The target is a DUF6957 domain-containing protein from Alteromonadales.

Target sequence: MNDDIENQITQLTKVLYGQGTSTEFGCSDEDVDTMKAFCQKLEPYKPYCVVKHWTIWDIQTPVITEGKHPPMALIKADHILDDELQRFPVGGWVRSTAIVEIYKNCIFRTNNSSYILVGSGTRKNVDLDDVGRFF

Starting minibinder: NKKKKKKKERRREATDIVLDVFFEAQKEMIKEQKKFRKKGNPKLARRINRRLSSKIYLKAFRKIIKKLKKKGFSPDDIAYAFVIFDLLFGGPP

This is the structural model for those sequences.
Amino acid sequence: MNDDIENQITQLTKVLYGQGTSTEFGCSDEDVDTMKAFCQKLEPYKPYCVVKHWTIWDIQTPVITEGKHPPMALIKADHILDDELQRFPVGGWVRSTAIVEIYKNCIFRTNNSSYILVGSGTRKNVDLDDVGRFF
Amino acid sequence: NKKKKKKKERRREATDIVLDVFFEAQKEMIKEQKKFRKKGNPKLARRINRRLSSKIYLKAFRKIIKKLKKKGFSPDDIAYAFVIFDLLFGGPP
């Protein structure tokens, strides 16, 4: 058995399923329609994507942790509940690009999308090299 | 492991260059988005945003190539830098 393959599986498992910490982000199921309306009113060119079972990936690399560049985060979500333009299948997973804005403690926006985080989720530090290697 | 440490330091330098260009591109993206933020037609606004994103992406992509080639980075390290840039600025699936 190839040790490089076994190591790659271990690192991939750590990135995908490794322990995170609880966070205060997210909205209740009852607030989802209100958050959809907020996204549409604010900037209609960033269609919403409602997700659950999500993790905030805080990107770790020396140039960020040493303060040269601002903090950066991505969203990994295991379950798409509703995508406004039906770009992604319901029940599928998604990994976002860089998060540029956060609203209402649950709307995480990229350049192209508004992710609405439903329910509870976690937050963890993720090595940029691991993300680049596996995704 | 001097060779492994040297390669890690080169990838840190490449990542630094990618992040410099990324944040510059991000500032331009935000500035241009404000110009059409209140356009009434959502379909038109989304089309304009897609064209803007593609234009800025390609501009940043070319800038990253020029900077890394000028500094003598290997093709493997340049390819790595593009994977990183695409993760941050490319569209989600």

The structures and binding outcomes here are all computed predictions, with no affinity measurements behind them.

Do the binder changes D20→L and S53→H compromise recognition of the target?

Prediction: No, recognition is essentially unaffected. On helix 1, D20 rests against target H69, which leucine only grazes, and nearby D16 loses its bonds to target K68 and H69. On helix 2, H53 adds a hydrogen bond to target N112, so gains may offset losses. The starting design remains the parent, meaning the best design so far, on which each new variant is built.

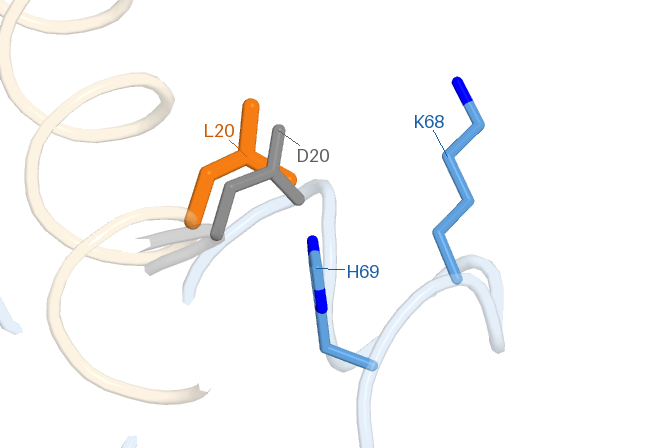
D20→L beside target K68 and H69, with the old side chain gray, the new one orange and target residues blue. These views use one predicted model apiece and draw its polar contacts as dashes; the text counts only contacts that most of the models share.

How does binding fare with V83→A and P93→N?

Prediction: Binding is about the same. Alanine gives up most of the contact that V83, on helix 3, makes with target G132. The terminal proline hardly reaches the target, and asparagine finds no lasting partner. Neither original side chain appears essential.

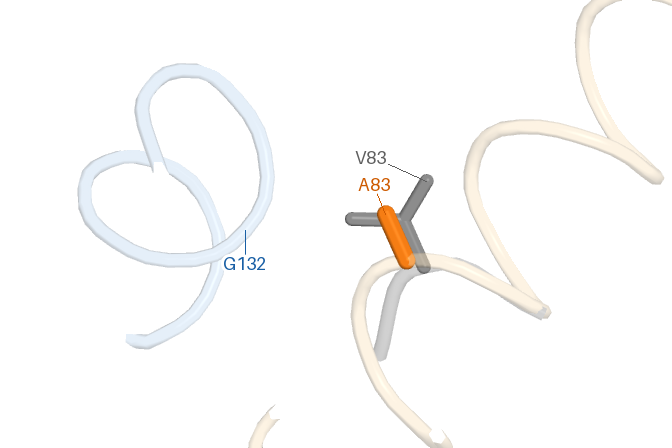
V83→A beside target G132.

Is the variant with L19→E and N49→W worse at binding than the parent?

Prediction: Yes, it is far worse. L19, on helix 1, packs against target I64 and H69, whereas glutamate lies against T61 and V63, and binder D16 loses its salt bridge. W49, on helix 2, keeps asparagine's contacts with target Y45 and N111. Putting a charge into a largely nonpolar patch is the likelier cause, though neither change is tested alone.

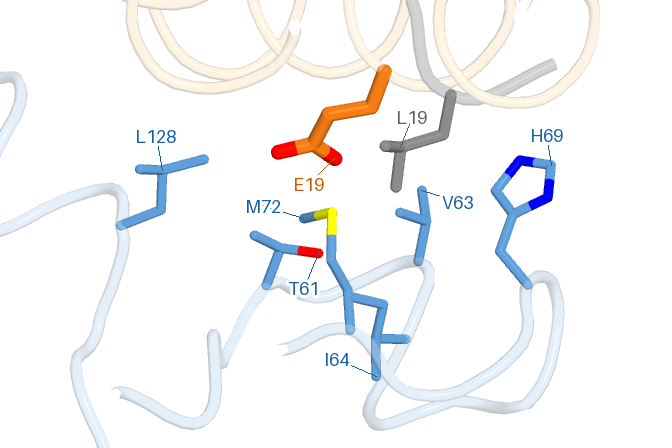
L19→E among target T61, V63, I64, H69 and M72.

Do F22→W and F23→M weaken recognition?

Prediction: Yes, recognition is weakened. Both helix 1 phenylalanines press on target M72, with F22 also meeting A98. The bulkier tryptophan only brushes the surface, and methionine keeps target H69 and P70 but loses M72. Shape seems to matter here as well as hydrophobicity.

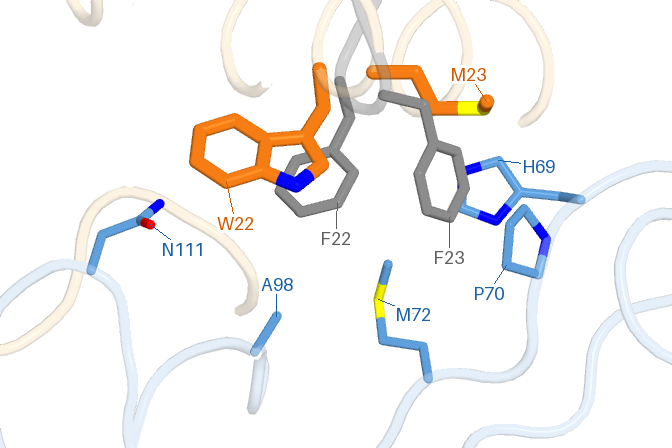
F22→W and F23→M near target H69, P70, M72 and A98.

What is the binding outcome of Q33→D with F89→Y?

Prediction: Binding is impaired. Q33, on helix 1, donates a hydrogen bond to the backbone of target N111. Aspartate cannot, and instead forms salt bridges with target K46 and R109, while binder Q26 and M29 also lose hold of N111. On helix 3, Y89 comes to rest on that same target residue. The new salt bridges do not ensure a better design.

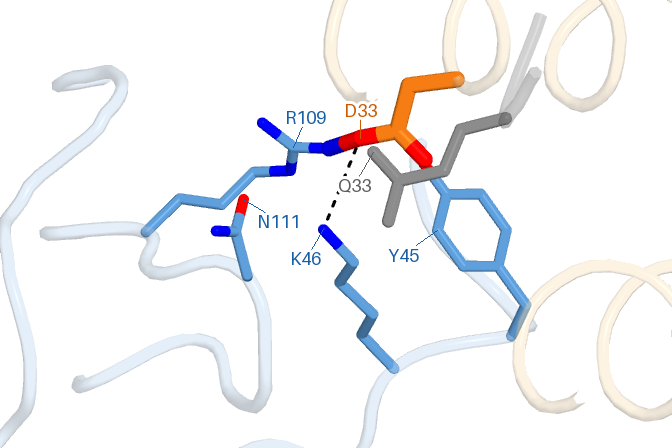
Q33→D among target Y45, K46, R109 and N111.

Does the variant with D16→L and Y80→F bind less well than the parent?

Prediction: Yes, it is worse. On helix 1, leucine keeps D16's contact with target V63 but cannot make its salt bridge to K68 or hydrogen bond to H69. On helix 3, phenylalanine lacks the hydroxyl that bonds to target D129, and packs against D129 and G132 instead. Either polar loss could contribute.

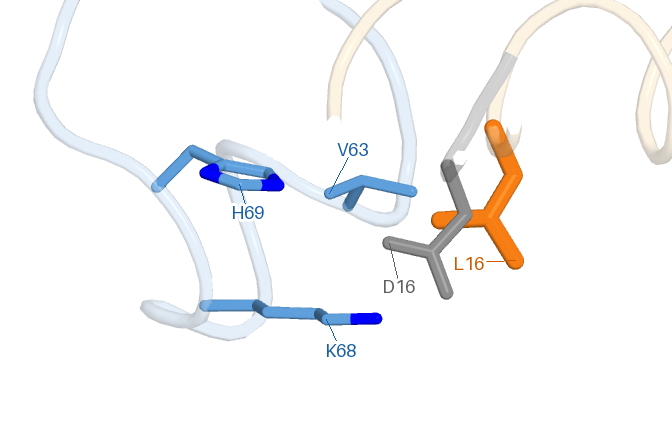
D16→L beside target V63, K68 and H69.

Is recognition compromised by Y80→G and G91→N?

Prediction: No, it is largely unaffected. Glycine removes Y80's hydrogen bond to target D129, but binder T15 supplies another. N91, in the tail loop, makes no stable contact. The tyrosine looks dispensable, which shifts suspicion for the previous result toward D16→L.

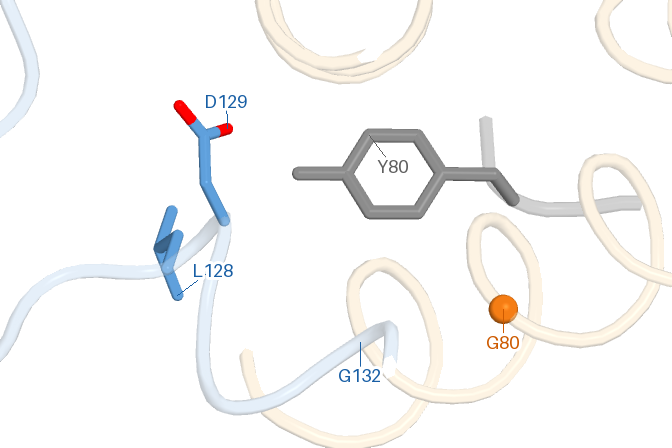
Y80→G near target L128, D129 and G132.

How is binding affected by D20→A and Y80→R?

Prediction: Binding is roughly unchanged. Alanine loses most of D20's contact with target H69. Arginine suits the acidic target D129, forming a salt bridge and bonding to its backbone, but binder R11 now lies near the like-charged target R133. Position 80 seems to accept very different residues.

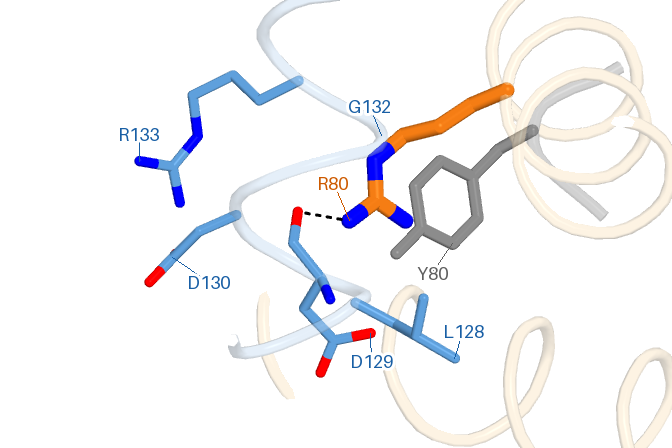
Y80→R near target D129, G132 and R133.

Is the D16→E, G91→L variant a poorer binder than the parent?

Prediction: No, it is about equivalent. The longer glutamate keeps target V63 but loses D16's bonds to K68 and H69, and binder L19 slides from target I64 and H69 to V63 and L128. L91 gains contact with target N112, which may compensate.

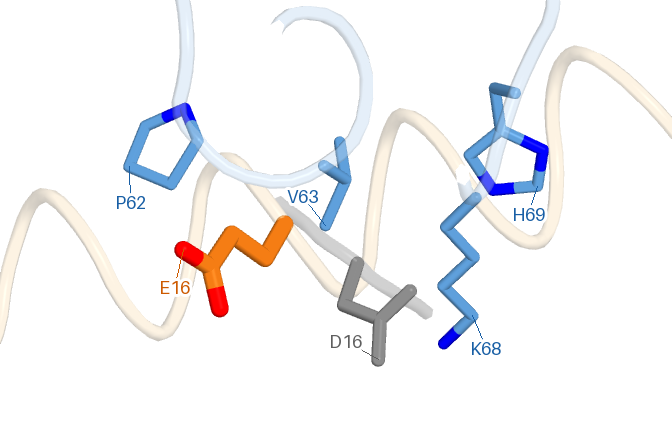
D16→E near target V63, K68 and H69.

Do F36→L and L87→V compromise recognition?

Prediction: No, recognition improves. On helix 1, L36 packs on target Y45 as phenylalanine does. On helix 3, V87 keeps leucine's backbone hydrogen bond to target R95 and its contact with V131, but no longer packs on R95. Binder D16 and Q33 gain backbone hydrogen bonds to target H69 and Y45, respectively. Smaller side chains may let the helices settle better, though the credit cannot be divided. Both changes are carried into the new parent.

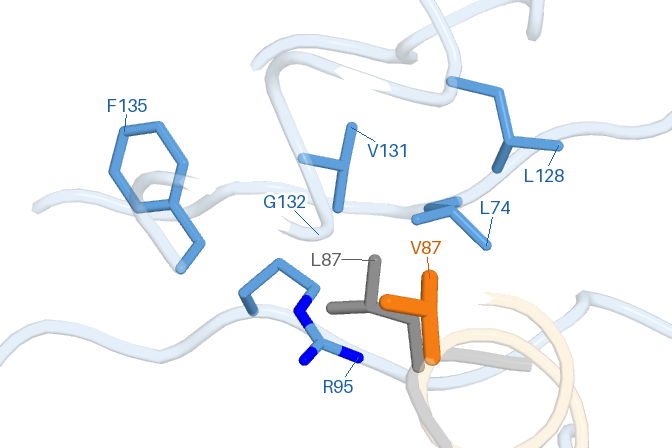
L87→V near target R95, L128 and V131.

What happens to binding with Q33→E and P93→N?

Prediction: Binding stays about level. Like aspartate before it, glutamate trades the bond to target N111 for salt bridges with K46 and R109, and it also lies near the acidic target E43. N93 touches target F88 as proline does. An acid at position 33 is therefore not always costly, and the contacts do not clearly explain the difference.

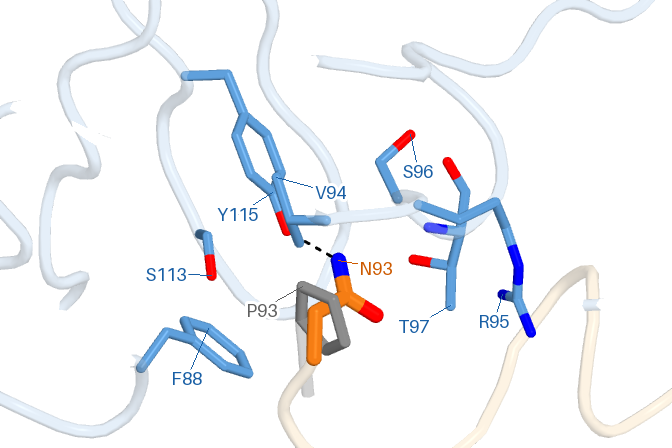
P93→N near target F88 and R95.

Is the variant with L19→Q and L36→A worse at binding than the parent?

Prediction: Yes, it is far worse, and no reliable bound structure emerges. In the parent, L19 meets target I64 and H69, and L36 meets Y45. A polar amide at one site and a small methyl at the other probably strip hydrophobic support from two parts of helix 1.

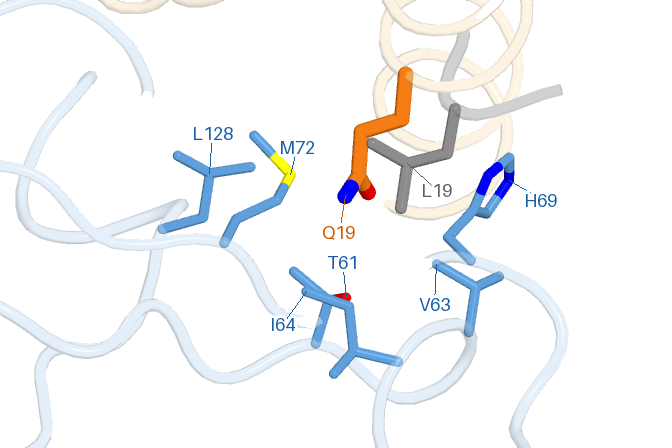
L19→Q near target I64, H69 and M72.

Does recognition suffer with F22→K and Q26→K?

Prediction: Yes, it suffers severely, and the model cannot place the binder with confidence. In the parent, F22 covers target M72 and A98, while Q26, a turn along, touches V100 and bonds to N111. Two positive charges are plausibly a poor match for this mostly nonpolar surface.

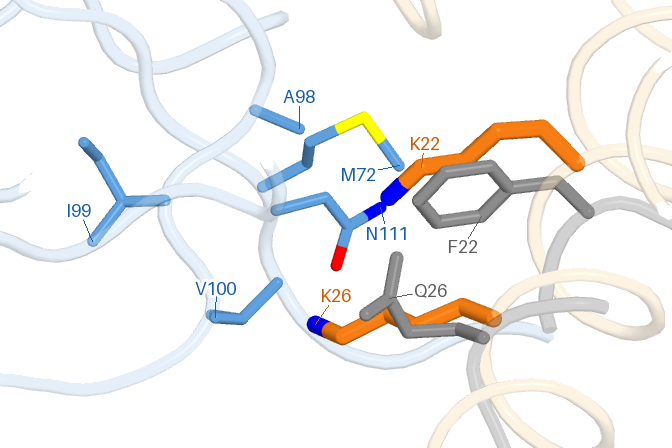
F22→K and Q26→K near target M72, A98, V100 and N111.

How does binding respond to D16→Q and L19→G?

Prediction: Binding is impaired. Neutral glutamine lies against target P62 and V63 without D16's bonds to K68 and H69, although binder D20 takes over the salt bridge. Glycine loses all of L19's packing and may also loosen the helix. This fits the other results at position 19 in suggesting a need for nonpolar bulk.

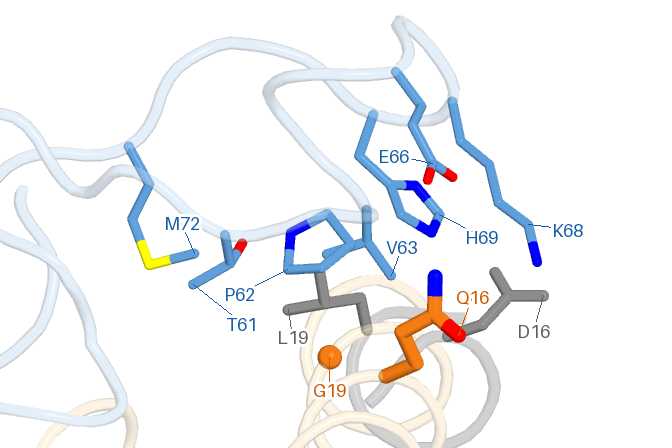
D16→Q and L19→G near target P62, V63, K68 and H69.

Does the D16→L, R37→M variant bind less well than the parent?

Prediction: Yes, it is worse. Leucine again keeps only target V63. Near the end of helix 1, methionine packs against target L42, E43 and Y45 and avoids arginine's closeness to R109, but forfeits the salt bridge to E43. Losing two charge pairs may outweigh the added packing.

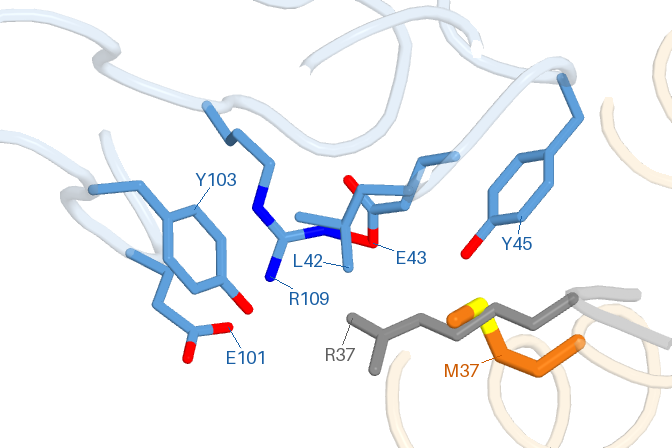
R37→M near target L42, E43, Y45 and R109.

Do N49→H and L88→F compromise recognition?

Prediction: No, recognition improves. L88, on helix 3, packs only on target M72. Phenylalanine reaches I59, M72, L74, A98 and L128 while keeping the backbone hydrogen bond to A98. H49 stays on target Y45 and bonds to the N111 backbone in place of N112. Filling the hydrophobic pocket is the likelier source of the gain, though it is not tested alone. Both changes join the parent.

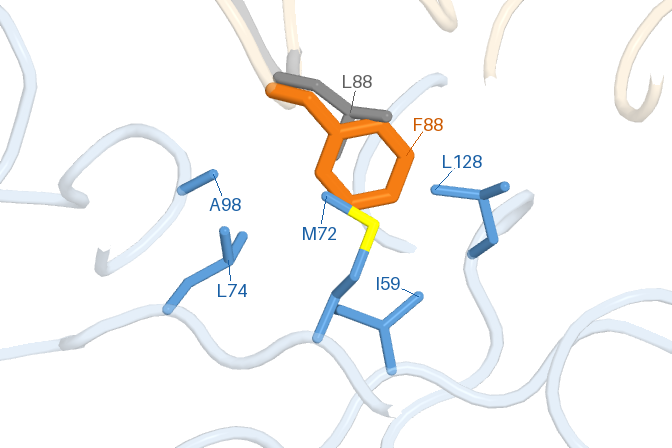
L88→F among target I59, M72, L74, A98 and L128.

What is the binding outcome of D16→E with A45→R?

Prediction: Binding is impaired. Glutamate keeps the salt bridge to target K68 this time but loses the hydrogen bonds to H69, and binder L19 leaves target M72. On helix 2, arginine packs on target P44 and Y45, where alanine scarcely reaches, while binder R37 loses its packing on Y45. Since D16→E is tolerated in an earlier variant, the cause may be A45→R or the different parent.

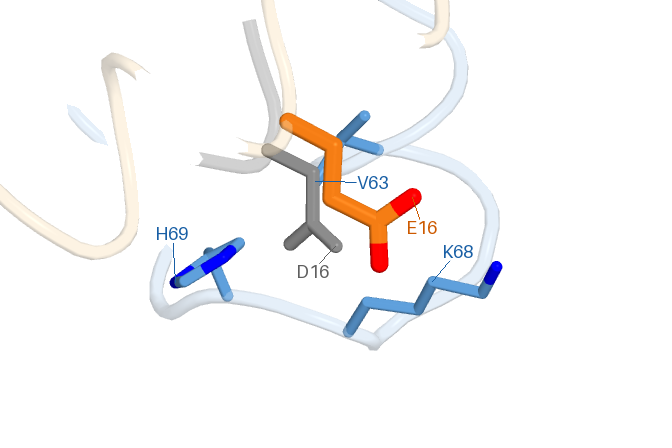
D16→E beside target V63, K68 and H69.

Is the variant with F22→Y and P92→D a poorer binder than the parent?

Prediction: No, it is about equivalent. Tyrosine keeps F22's contact with target M72 but loses A98. In the tail, P92 has no steady partner, whereas aspartate forms a salt bridge with target R87 and hydrogen bonds to N112 and S113. These bring no net gain.

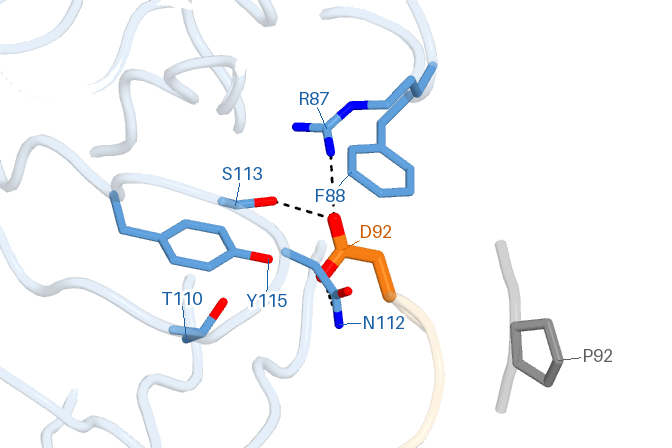
P92→D near target R87, N112 and S113, with the old binder overlaid on the new pose.

Is recognition compromised by G91→P and P92→D?

Prediction: No, it is essentially unaffected. Proline skims target T97 and N112, where glycine has no stable contact, and D92 makes the same polar bonds as before. With F22 intact there is still no gain, perhaps because pinning down an exposed tail costs about as much as those bonds return.

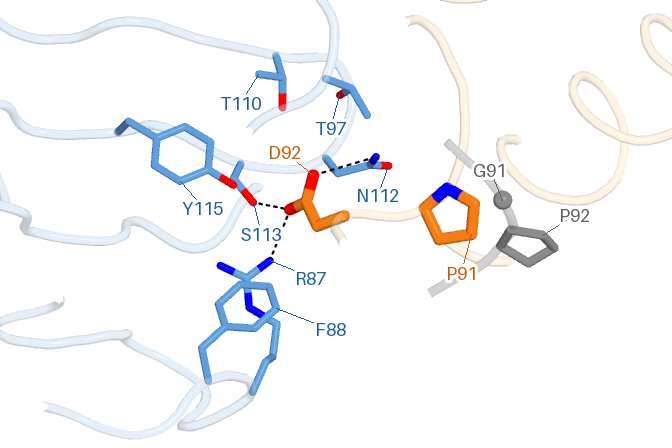
G91→P and P92→D near target R87, T97, N112 and S113, with the old binder overlaid on the new pose.

The best design carries F36→L, N49→H, L87→V and L88→F. It is predicted to bind far better than the starting design, with a confidently modelled interface.

Final sequence: NKKKKKKKERRREATDIVLDVFFEAQKEMIKEQKKLRKKGNPKLARRIHRRLSSKIYLKAFRKIIKKLKKKGFSPDDIAYAFVIFDVFFGGPP

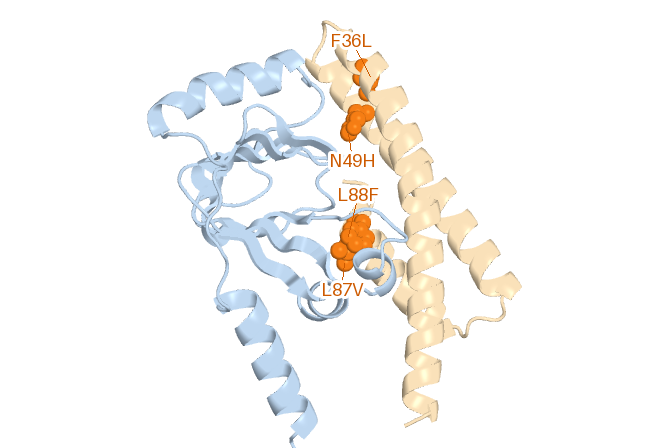
The final complex, with the target pale blue, the binder pale orange and the changed side chains as orange spheres.

What does this target want from a binder?

The predictions favor a hydrophobic core around target M72: leucine at binder position 19, phenylalanine at 22 and 23, and phenylalanine at 88 reaching toward target I59, L74 and L128. Tyrosine appears tolerable at 22. The compact L36 against target Y45 and V87 against target V131 are favored as a pair, and H49 accompanies F88.

Around that core, the best design keeps aspartate at 16 for target K68 and H69, glutamines at 26 and 33 for target N111, and arginine at 37 for target E43. Binder positions 20, 80, 83 and 91–93 appear permissive.

The predictions disfavor charged, polar or tiny residues at 19, lysines at 22 and 26, the W22 and M23 pair, and loss of the acid at 16. Because the changes come in pairs, each single-position preference is an inference. Extra salt bridges at the rim bring no predicted gain in these variants, so well-fitted nonpolar packing looks the better route.